# Side-chain swaps in a minibinder against a LuxR-family regulator

The starting design is a 94-residue minibinder that lays its third and fourth helices against a LuxR-family transcriptional regulator from Desulfovibrionaceae. Every structure and binding effect here is computed rather than measured.

Target sequence: MNTYIEQKYEYISEKEMSCFFNENINFIKNVVSKFIFSKYVGANKNDVDEVCQEVAVKIIKNDYIAKYSSEKSSINTWLYIISRSVAVDYMRKNNRIYINVDDLDQISEPENEKIDFNFPEDILSKRQKEVVRMIFWGDLKAVEVAEQLGITSRTVRCIKHQAIQKLRRHFSAASERRVVS

Starting binder: PSLADYVREIISEIEKALAKEDFNRILTIQSNMPDKIGELPYSPSRNPVLRAIHFVHALGKDSVDDGDPVEDIKEAFELGILIFKNRLKEIEAQ

Here is the predicted structure of the unmutated complex.
């Protein structure tokens, strides 16, 4: 997927870098926080702060501000991709702390994760899951999701509508199955 | 009031607002739920409900903000109601 901004800028000053982070840190924290707390029962503010610091380091070390291209994606779409990528890497590096509570894997898997962040895989297509997660995770509008996925905003809305219909059938059927039993 | 009692009341209020196509009222109801739930006695189902609210609000708000056709907005809010009803059944099954 597109985690890389291909258009280059000649120079990024310290002022431009500081202004960029001042404008975007709250969005980065929101994306990281939602992702981390959905995966960790014991996650805390220090985990969010650590991941946000790693996002900043990744953006600086890879010169991503200079590589950003507004013509390929919105700033929010671009930051969503980077922030999620870093958060995923953080979770992998810290899976021992995350997994150090083996009881959580046994206790939480069936119910706590199914609705909020992972729908039943056989209900939504891969593309439908991507669209729903981008709306949920990043508060991205259809235009912004379209930019990320290289499709039209009309197509994004169609995919969202199809996903909603599948979810409606799923939750209607789940309600009726309990009645029958 | 229990978490189940509160969720049941909220479903009723959202259904009434949806029948009137008062979408902003639904969004307001949903936005107020986390603070109200925080005032209730602790329940093991509290965090699953809070996560469902976030998802449901985001889907409905996106449809309203994008200016979707009224029928699509209604479908998004109807899905939200179904999700809350499913959570209610899970709470009551505990």
């Amino acid at each position: 997927m597109n985690t890389y901004i291909e258009q280059k800028y000649e120079y990024i000053s310290e002022k431009e870098m500081s202004c960029f982070f001042n404008e975007n840190i709250n969005f980065i924290k929101n994306v990281v926080s939602k992702f981390i707390f959905s995966k960790y029962v014991g996650a805390n503010k220090n985990d969010v702060d650590e991941v946000c610091q790693e996002v900043a380091v990744k953006i600086i070390k890879n010169d991503y501000i200079a590589k950003y291209s507004s013509e390929k994606s919105s700033i929010n779409t671009w930051l969503y991709i980077i922030s999620r990528s870093v958060a995923v890497d953080y979770m992998r590096k810290n899976n021992r702390i995350y997994i150090n509570v083996d009881d959580l894997d046994q206790i939480s898997e069936p119910e706590n994760e199914k609705i909020d962040f992972n729908f039943p895989e056989d209900i939504l297509s891969k593309r439908q899951k991507e669209v729903v997660r981008m709306i949920f995770w990043g508060d991205l509008k259809a235009v912004e999701v379209a930019e990320q996925l290289g499709i039209t905003s009309r197509t994004v809305r169609c995919i969202k509508h199809q996903a909603i219909q599948k979810l409606r059938r799923h939750f209607s059927a789940a309600s009726e199955r309990r009645v029958v039993s | 009031p229990s978490l189940a009692d509160y969720v049941r009341e909220i479903i009723s209020e959202i259904e009434k607002a949806l029948a009137k196509e008062d979408f902003n009222r639904i969004l307001t109801i949903q936005s107020n739920m986390p603070d109200k739930i925080g005032e209730l006695p602790y329940s093991p189902s509290r965090n699953p409900v809070l996560r469902a609210i976030h998802f449901v609000h985001a889907l409905g708000k996106d449809s309203v903000d994008d200016g979707d056709p009224v029928e699509d907005i209604k479908e998004a809010f109807e899905l939200g109601i179904l999700i809350f009803k499913n959570r209610l059944k899970e709470i009551e099954a505990q």

On binder helix 3, H54, F55 and A58 gather around target F136, flanked by salt bridges from R51 to target D116 and from D62 to target K160. On helix 4, L79, I83 and N86 cover target F171, while E75 and E78 pair with target R168. Each round alters the parent sequence, meaning the best design so far.

## Round 1: D62N

Relative to the starting design, D62N greatly strengthens the predicted association with the target. On helix 3, the aspartate rests against target I135 and forms a salt bridge with K160. Asparagine keeps both partners, now reaching the lysine through a hydrogen bond, and adds another to the backbone of target L140. Binder D66 also bonds to the backbone of target A142.

An amide can donate hydrogen bonds where a carboxylate cannot, which probably suits this stretch of backbone. D62N is carried forward.

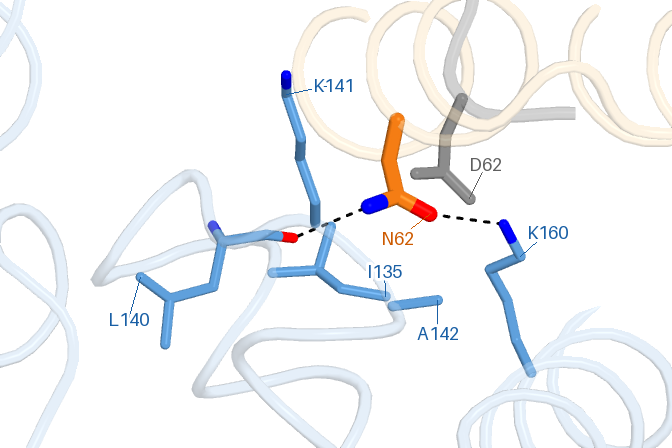
D62N beside target I135, L140 and K160, with the old side chain gray, the new one orange and target residues blue. Here and below, any dashes link polar atoms that lie close in one sampled model; the text counts only contacts that most of the models share.

## Round 2: F55Y and A76S

When F55Y and A76S are modeled, the complex is destabilized. Binder F55 sits among hydrophobic target residues I115, F117, V132, F136 and L167. Tyrosine instead lies against target D116, F119 and W137, hydrogen bonding to the D116 backbone. Position 76, on helix 4, only grazes target I164 either way.

The tyrosine hydroxyl may fit poorly in that greasy site, though the serine could share the blame. Neither swap is kept.

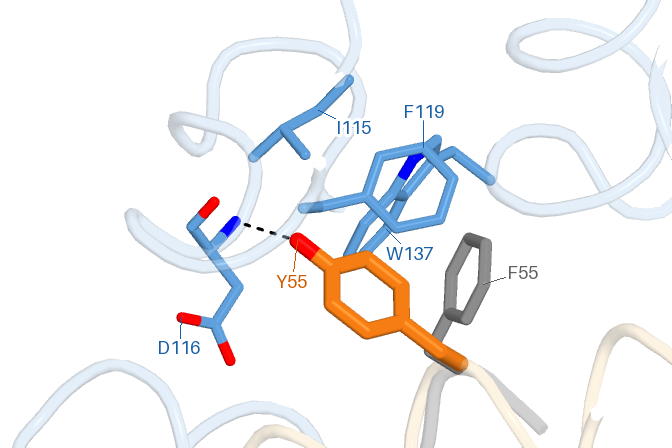
F55Y, with the old binder laid onto the new pose, near target I115, D116, F119 and W137.

## Round 3: D35F

The binder with D35F is a weaker predicted hit than the parent sequence. Neither side chain at this helix 2 position holds a steady contact with the target, yet the pose shifts and binder N86 leaves target F171. Local contacts don't explain the shift. D35 stays.

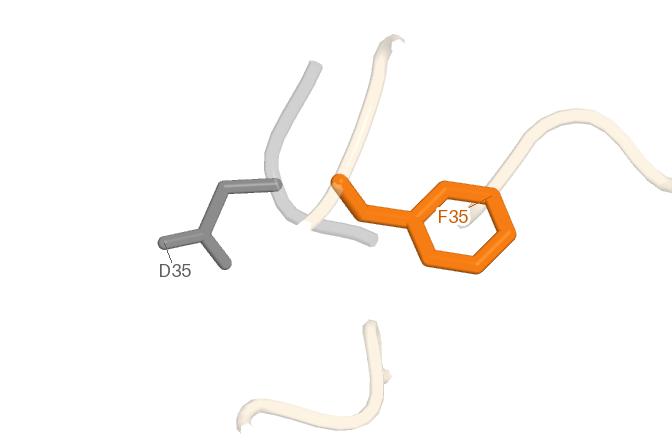
D35F, with no target residue close enough to be drawn.

## Round 4: P48R and N86V

Under P48R and N86V, predicted affinity goes up sharply. Position 48 on helix 3 just brushes target N118, before and after. On helix 4, valine trades the asparagine's contact with target F171 for A174 and S175, small residues that plausibly suit a compact nonpolar neighbor.

Helix 2 also engages target K45, through packing by D35 and E39 and a backbone-to-backbone hydrogen bond from G38. Binder E75 loses its salt bridge to target R168, and L79 leaves target I164. Neither swap can be credited alone, and both join the parent sequence.

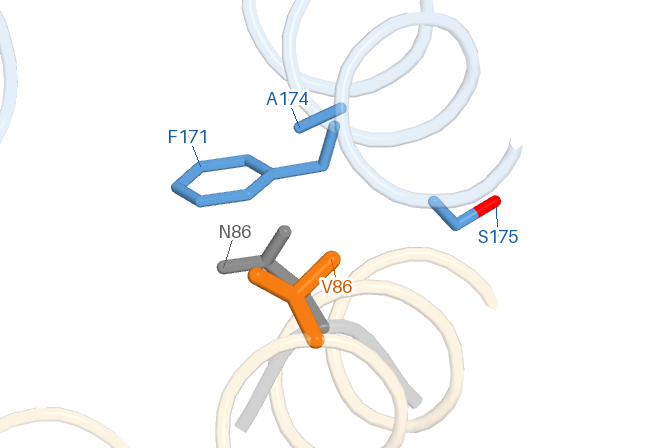
N86V beside target F171, A174 and S175.

## Round 5: H54K and D68E

Compared with the parent sequence, H54K plus D68E weakens the predicted association. Binder H54 hydrogen bonds to target N30 and S33 while nestling against K34 and F136. Lysine gives all this up for target K67. In the binder loop, E68 keeps the salt bridge to target K160 and bonds to H161, but its bridge to R157 becomes simple packing.

The pose moves, and helix 2 loses contacts with target K29 and K45. Removing the histidine ring is one plausible cause. Both swaps are dropped.

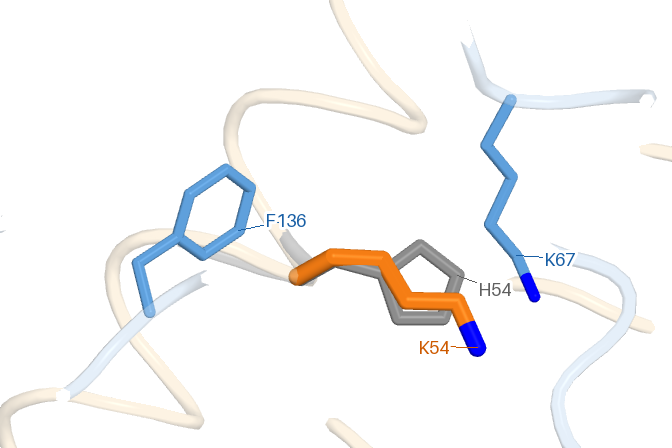
H54K, with the old binder laid onto the new pose, near target K67 and F136.

## Round 6: R51A and L82R

Modeling R51A with L82R strongly destabilizes the complex. On helix 3, alanine gives up the arginine's contact with target S38 and hardly reaches N118. On helix 4, L82 leans on target R168, whereas R82 bonds to target S172 and puts a positive charge beside R168.

Repulsion is a reasonable suspect, though it isn't isolated. Binder E75 regains its bridge to target R168, but G38 loses target K45 and K61 loses target D139. The parent sequence stands.

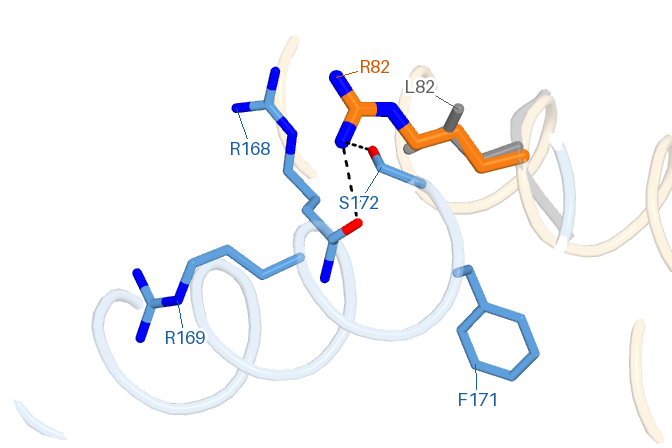
L82R among target R168, R169, F171 and S172.

## Round 7: H54F and N62Q

With H54F and N62Q, the binder is predicted to be a comparable hit. Phenylalanine loses the histidine's hydrogen bonds but still lies against target S33, K34 and F136, and adds F37. Glutamine reproduces the asparagine's contacts with target I135, L140 and K160.

Keeping a ring at 54 and an amide at 62 may be what matters, although opposing effects could cancel. Neither swap is adopted.

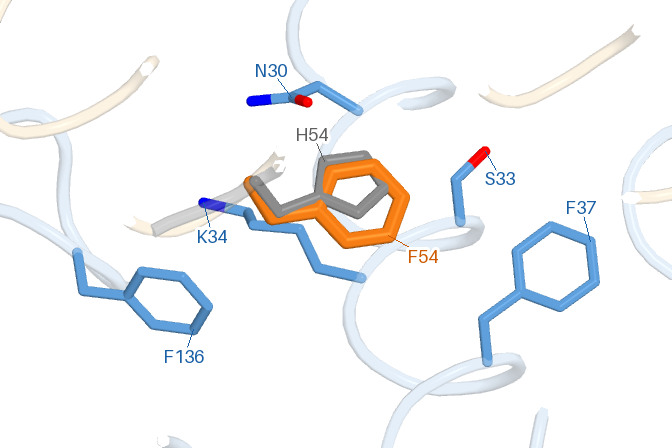
H54F beside target N30, S33, K34, F37 and F136.

## Round 8: H54L and D66E

With H54L and D66E, computed affinity goes down. Leucine still touches target S33 and K34, but loses both F136 and the hydrogen bonds. Further along helix 3, E66 keeps the bond to the target A142 backbone and moves its salt bridge from K160 to R157. Binder K61 loses target D139.

This fits a preference for a flat ring at 54, though D66E may contribute. Both are discarded.

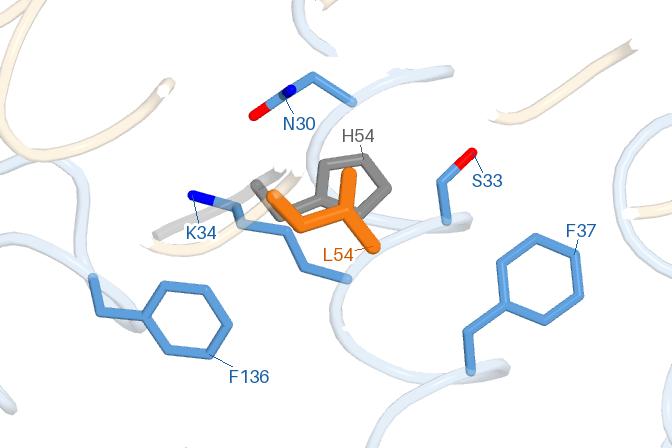
H54L beside target N30, S33, K34, F37 and F136.

## Round 9: R51M and A76I

Against the parent sequence, R51M with A76I strengthens the modeled association. Where binder R51 rests only on target S38, methionine also reaches K34, F37, F117 and F136, a largely aromatic patch suited to a flexible nonpolar chain. Isoleucine packs against target I164, which alanine scarcely reaches.

Binder L59 also picks up target I135, and L79 gains target I164 and F171. Fuller hydrophobic packing likely explains the gain, and both swaps are carried forward.

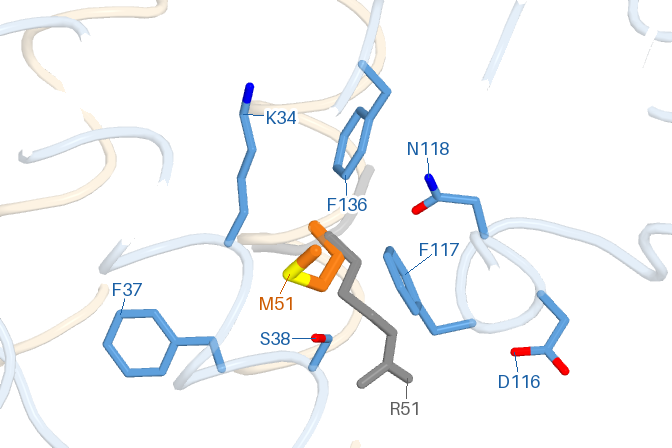
R51M among target K34, F37, S38, F117 and F136.

## Round 10: Y42T and K89H

When Y42T and K89H are modeled, the complex is essentially unaffected. In the binder loop, threonine keeps target G42 but loses V41. On helix 4, histidine replaces the lysine's hydrogen bonds to the target S175 and R177 backbone with packing against R178. These peripheral contacts seem exchangeable, and the parent sequence is retained.

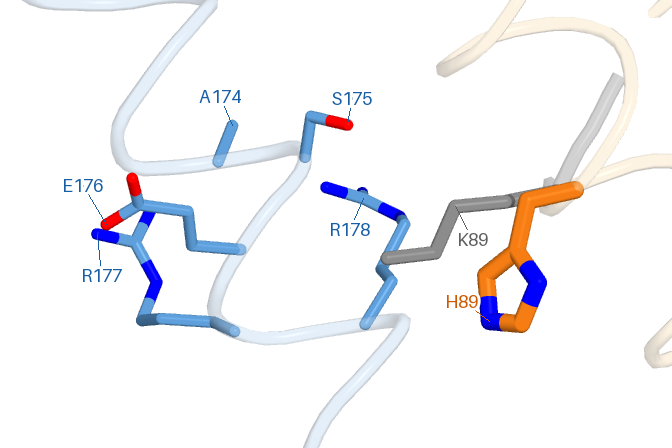
K89H near target S175, R177 and R178.

## Round 11: E75S and L82D

The binder carrying E75S and L82D is a comparable predicted hit. Like the glutamate, S75 hydrogen bonds to target Q165 and R168, and D82 touches target F171 as the leucine does. Binder D72 adds a bond to target H161. Helix 4 keeps its partners, which may explain the tie. Neither swap is kept.

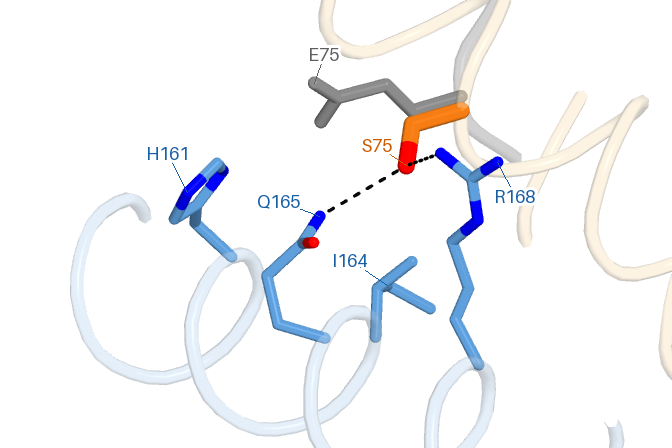
E75S beside target H161, I164, Q165 and R168.

## Round 12: N47Q

Under N47Q, expected affinity holds steady. Early in helix 3, asparagine lies against target F37 and bonds to its backbone. The longer glutamine does the same, and also reaches target F117 and the Y40 backbone. Binder M51 loses target K34, perhaps offsetting those additions. N47 stays.

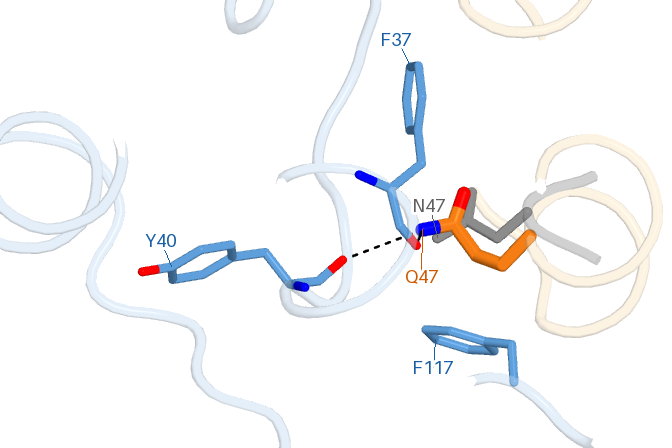
N47Q beside target F37, Y40 and F117.

## Round 13: E39Q

E39Q leaves the predicted association about where the parent sequence has it. Both side chains rest against target K45 from helix 2, suggesting that this contact doesn't need the negative charge. Binder R87 loses its bond to the target N118 backbone at no apparent cost. E39 remains.

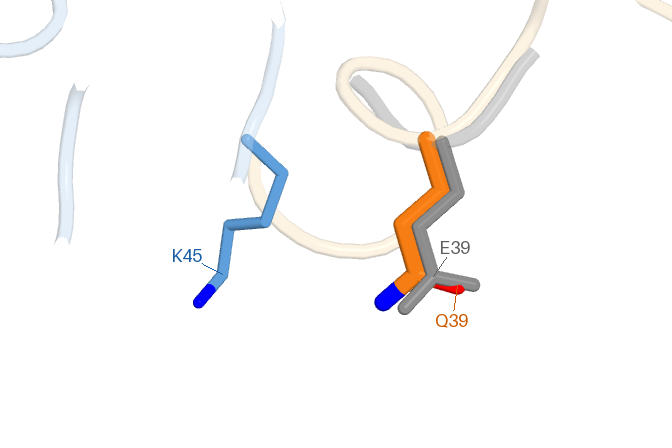
E39Q beside target K45.

## Round 14: M51T and L82Q

The complex modeled with M51T and L82Q is about as stable as before. Threonine retains only target F117 from the methionine's patch, and glutamine merely skims target F171 and S172. Binder R46 now leans on target F37, which might compensate, but the contacts don't fully explain this tolerance. Neither swap is adopted.

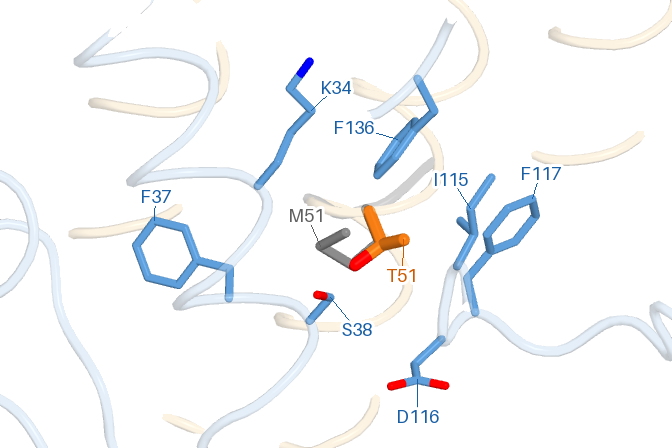
M51T near target K34, F37, S38, F117 and F136.

## Round 15: M51T

With M51T alone, the binder is predicted to be a comparable hit. Threonine makes only glancing contact with the target around F37, S38 and F136, and binder R46 again meets target F37. Methionine's broad packing therefore looks dispensable. The gain in round 9 may owe more to I76 or to removing the arginine. M51 stays.

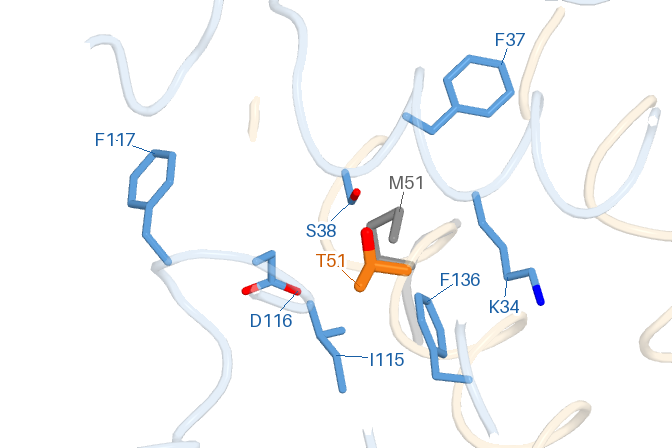
M51T near target F37, S38, I115, D116 and F136.

## Round 16: N47Q and H54K

Under N47Q and H54K, predicted affinity goes down. Q47 loses target F37 and finds no steady partner. K54 gives up target S33 and K34 and only brushes F136, while helix 2 again loses contacts with target K29 and K45. Since N47Q alone is neutral, the lysine is the likelier cause. Both are dropped.

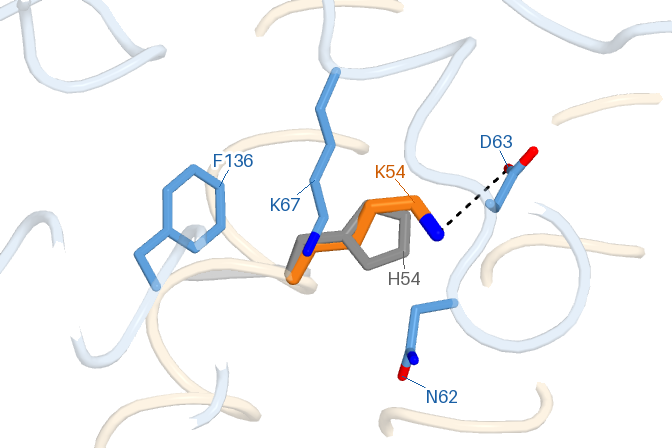
H54K, with the old binder laid onto the new pose, near the target's own N62, D63, K67 and F136.

## What this target wants

The best design is the parent sequence from round 9, carrying P48R, R51M, D62N, A76I and N86V. It is predicted to bind far better than the start, with a confidently modeled interface.

Final binder: PSLADYVREIISEIEKALAKEDFNRILTIQSNMPDKIGELPYSPSRNRVLMAIHFVHALGKNSVDDGDPVEDIKEIFELGILIFKVRLKEIEAQ

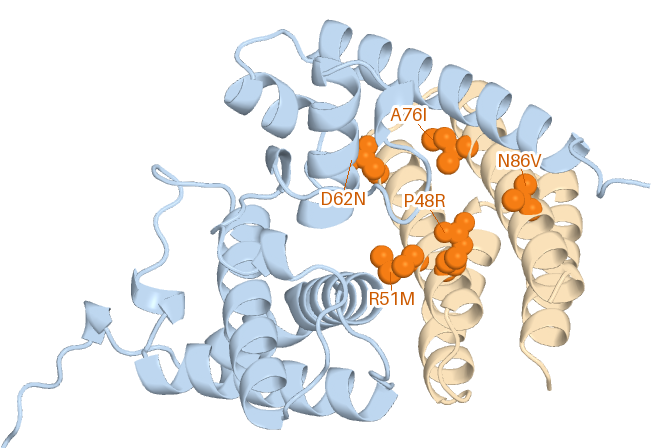
The final complex, with the target pale blue, the binder pale orange and side chains that differ from the start as orange spheres.

The predictions favor a hydrophobic center, with binder F55 against target F119, V132, F136 and L167, and binder I76, L79 and I83 covering target I164 and F171. They favor a neutral amide at 62, the only gain isolated to one swap, and a histidine or phenylalanine ring at 54. Compact V86, introduced together with R48, extends the packing. Around the rim, acidic D35 and D68 meet target K29, R157 and K160.

Binder positions 39, 42, 47, 75 and 89 appear more forgiving, while 51 accepts methionine or threonine and 82 accepts leucine, aspartate or glutamine. The predictions argue against phenylalanine at 35 and, on the less certain evidence of paired swaps, against lysine or leucine at 54, tyrosine at 55, and a positive charge at 82 beside target R168.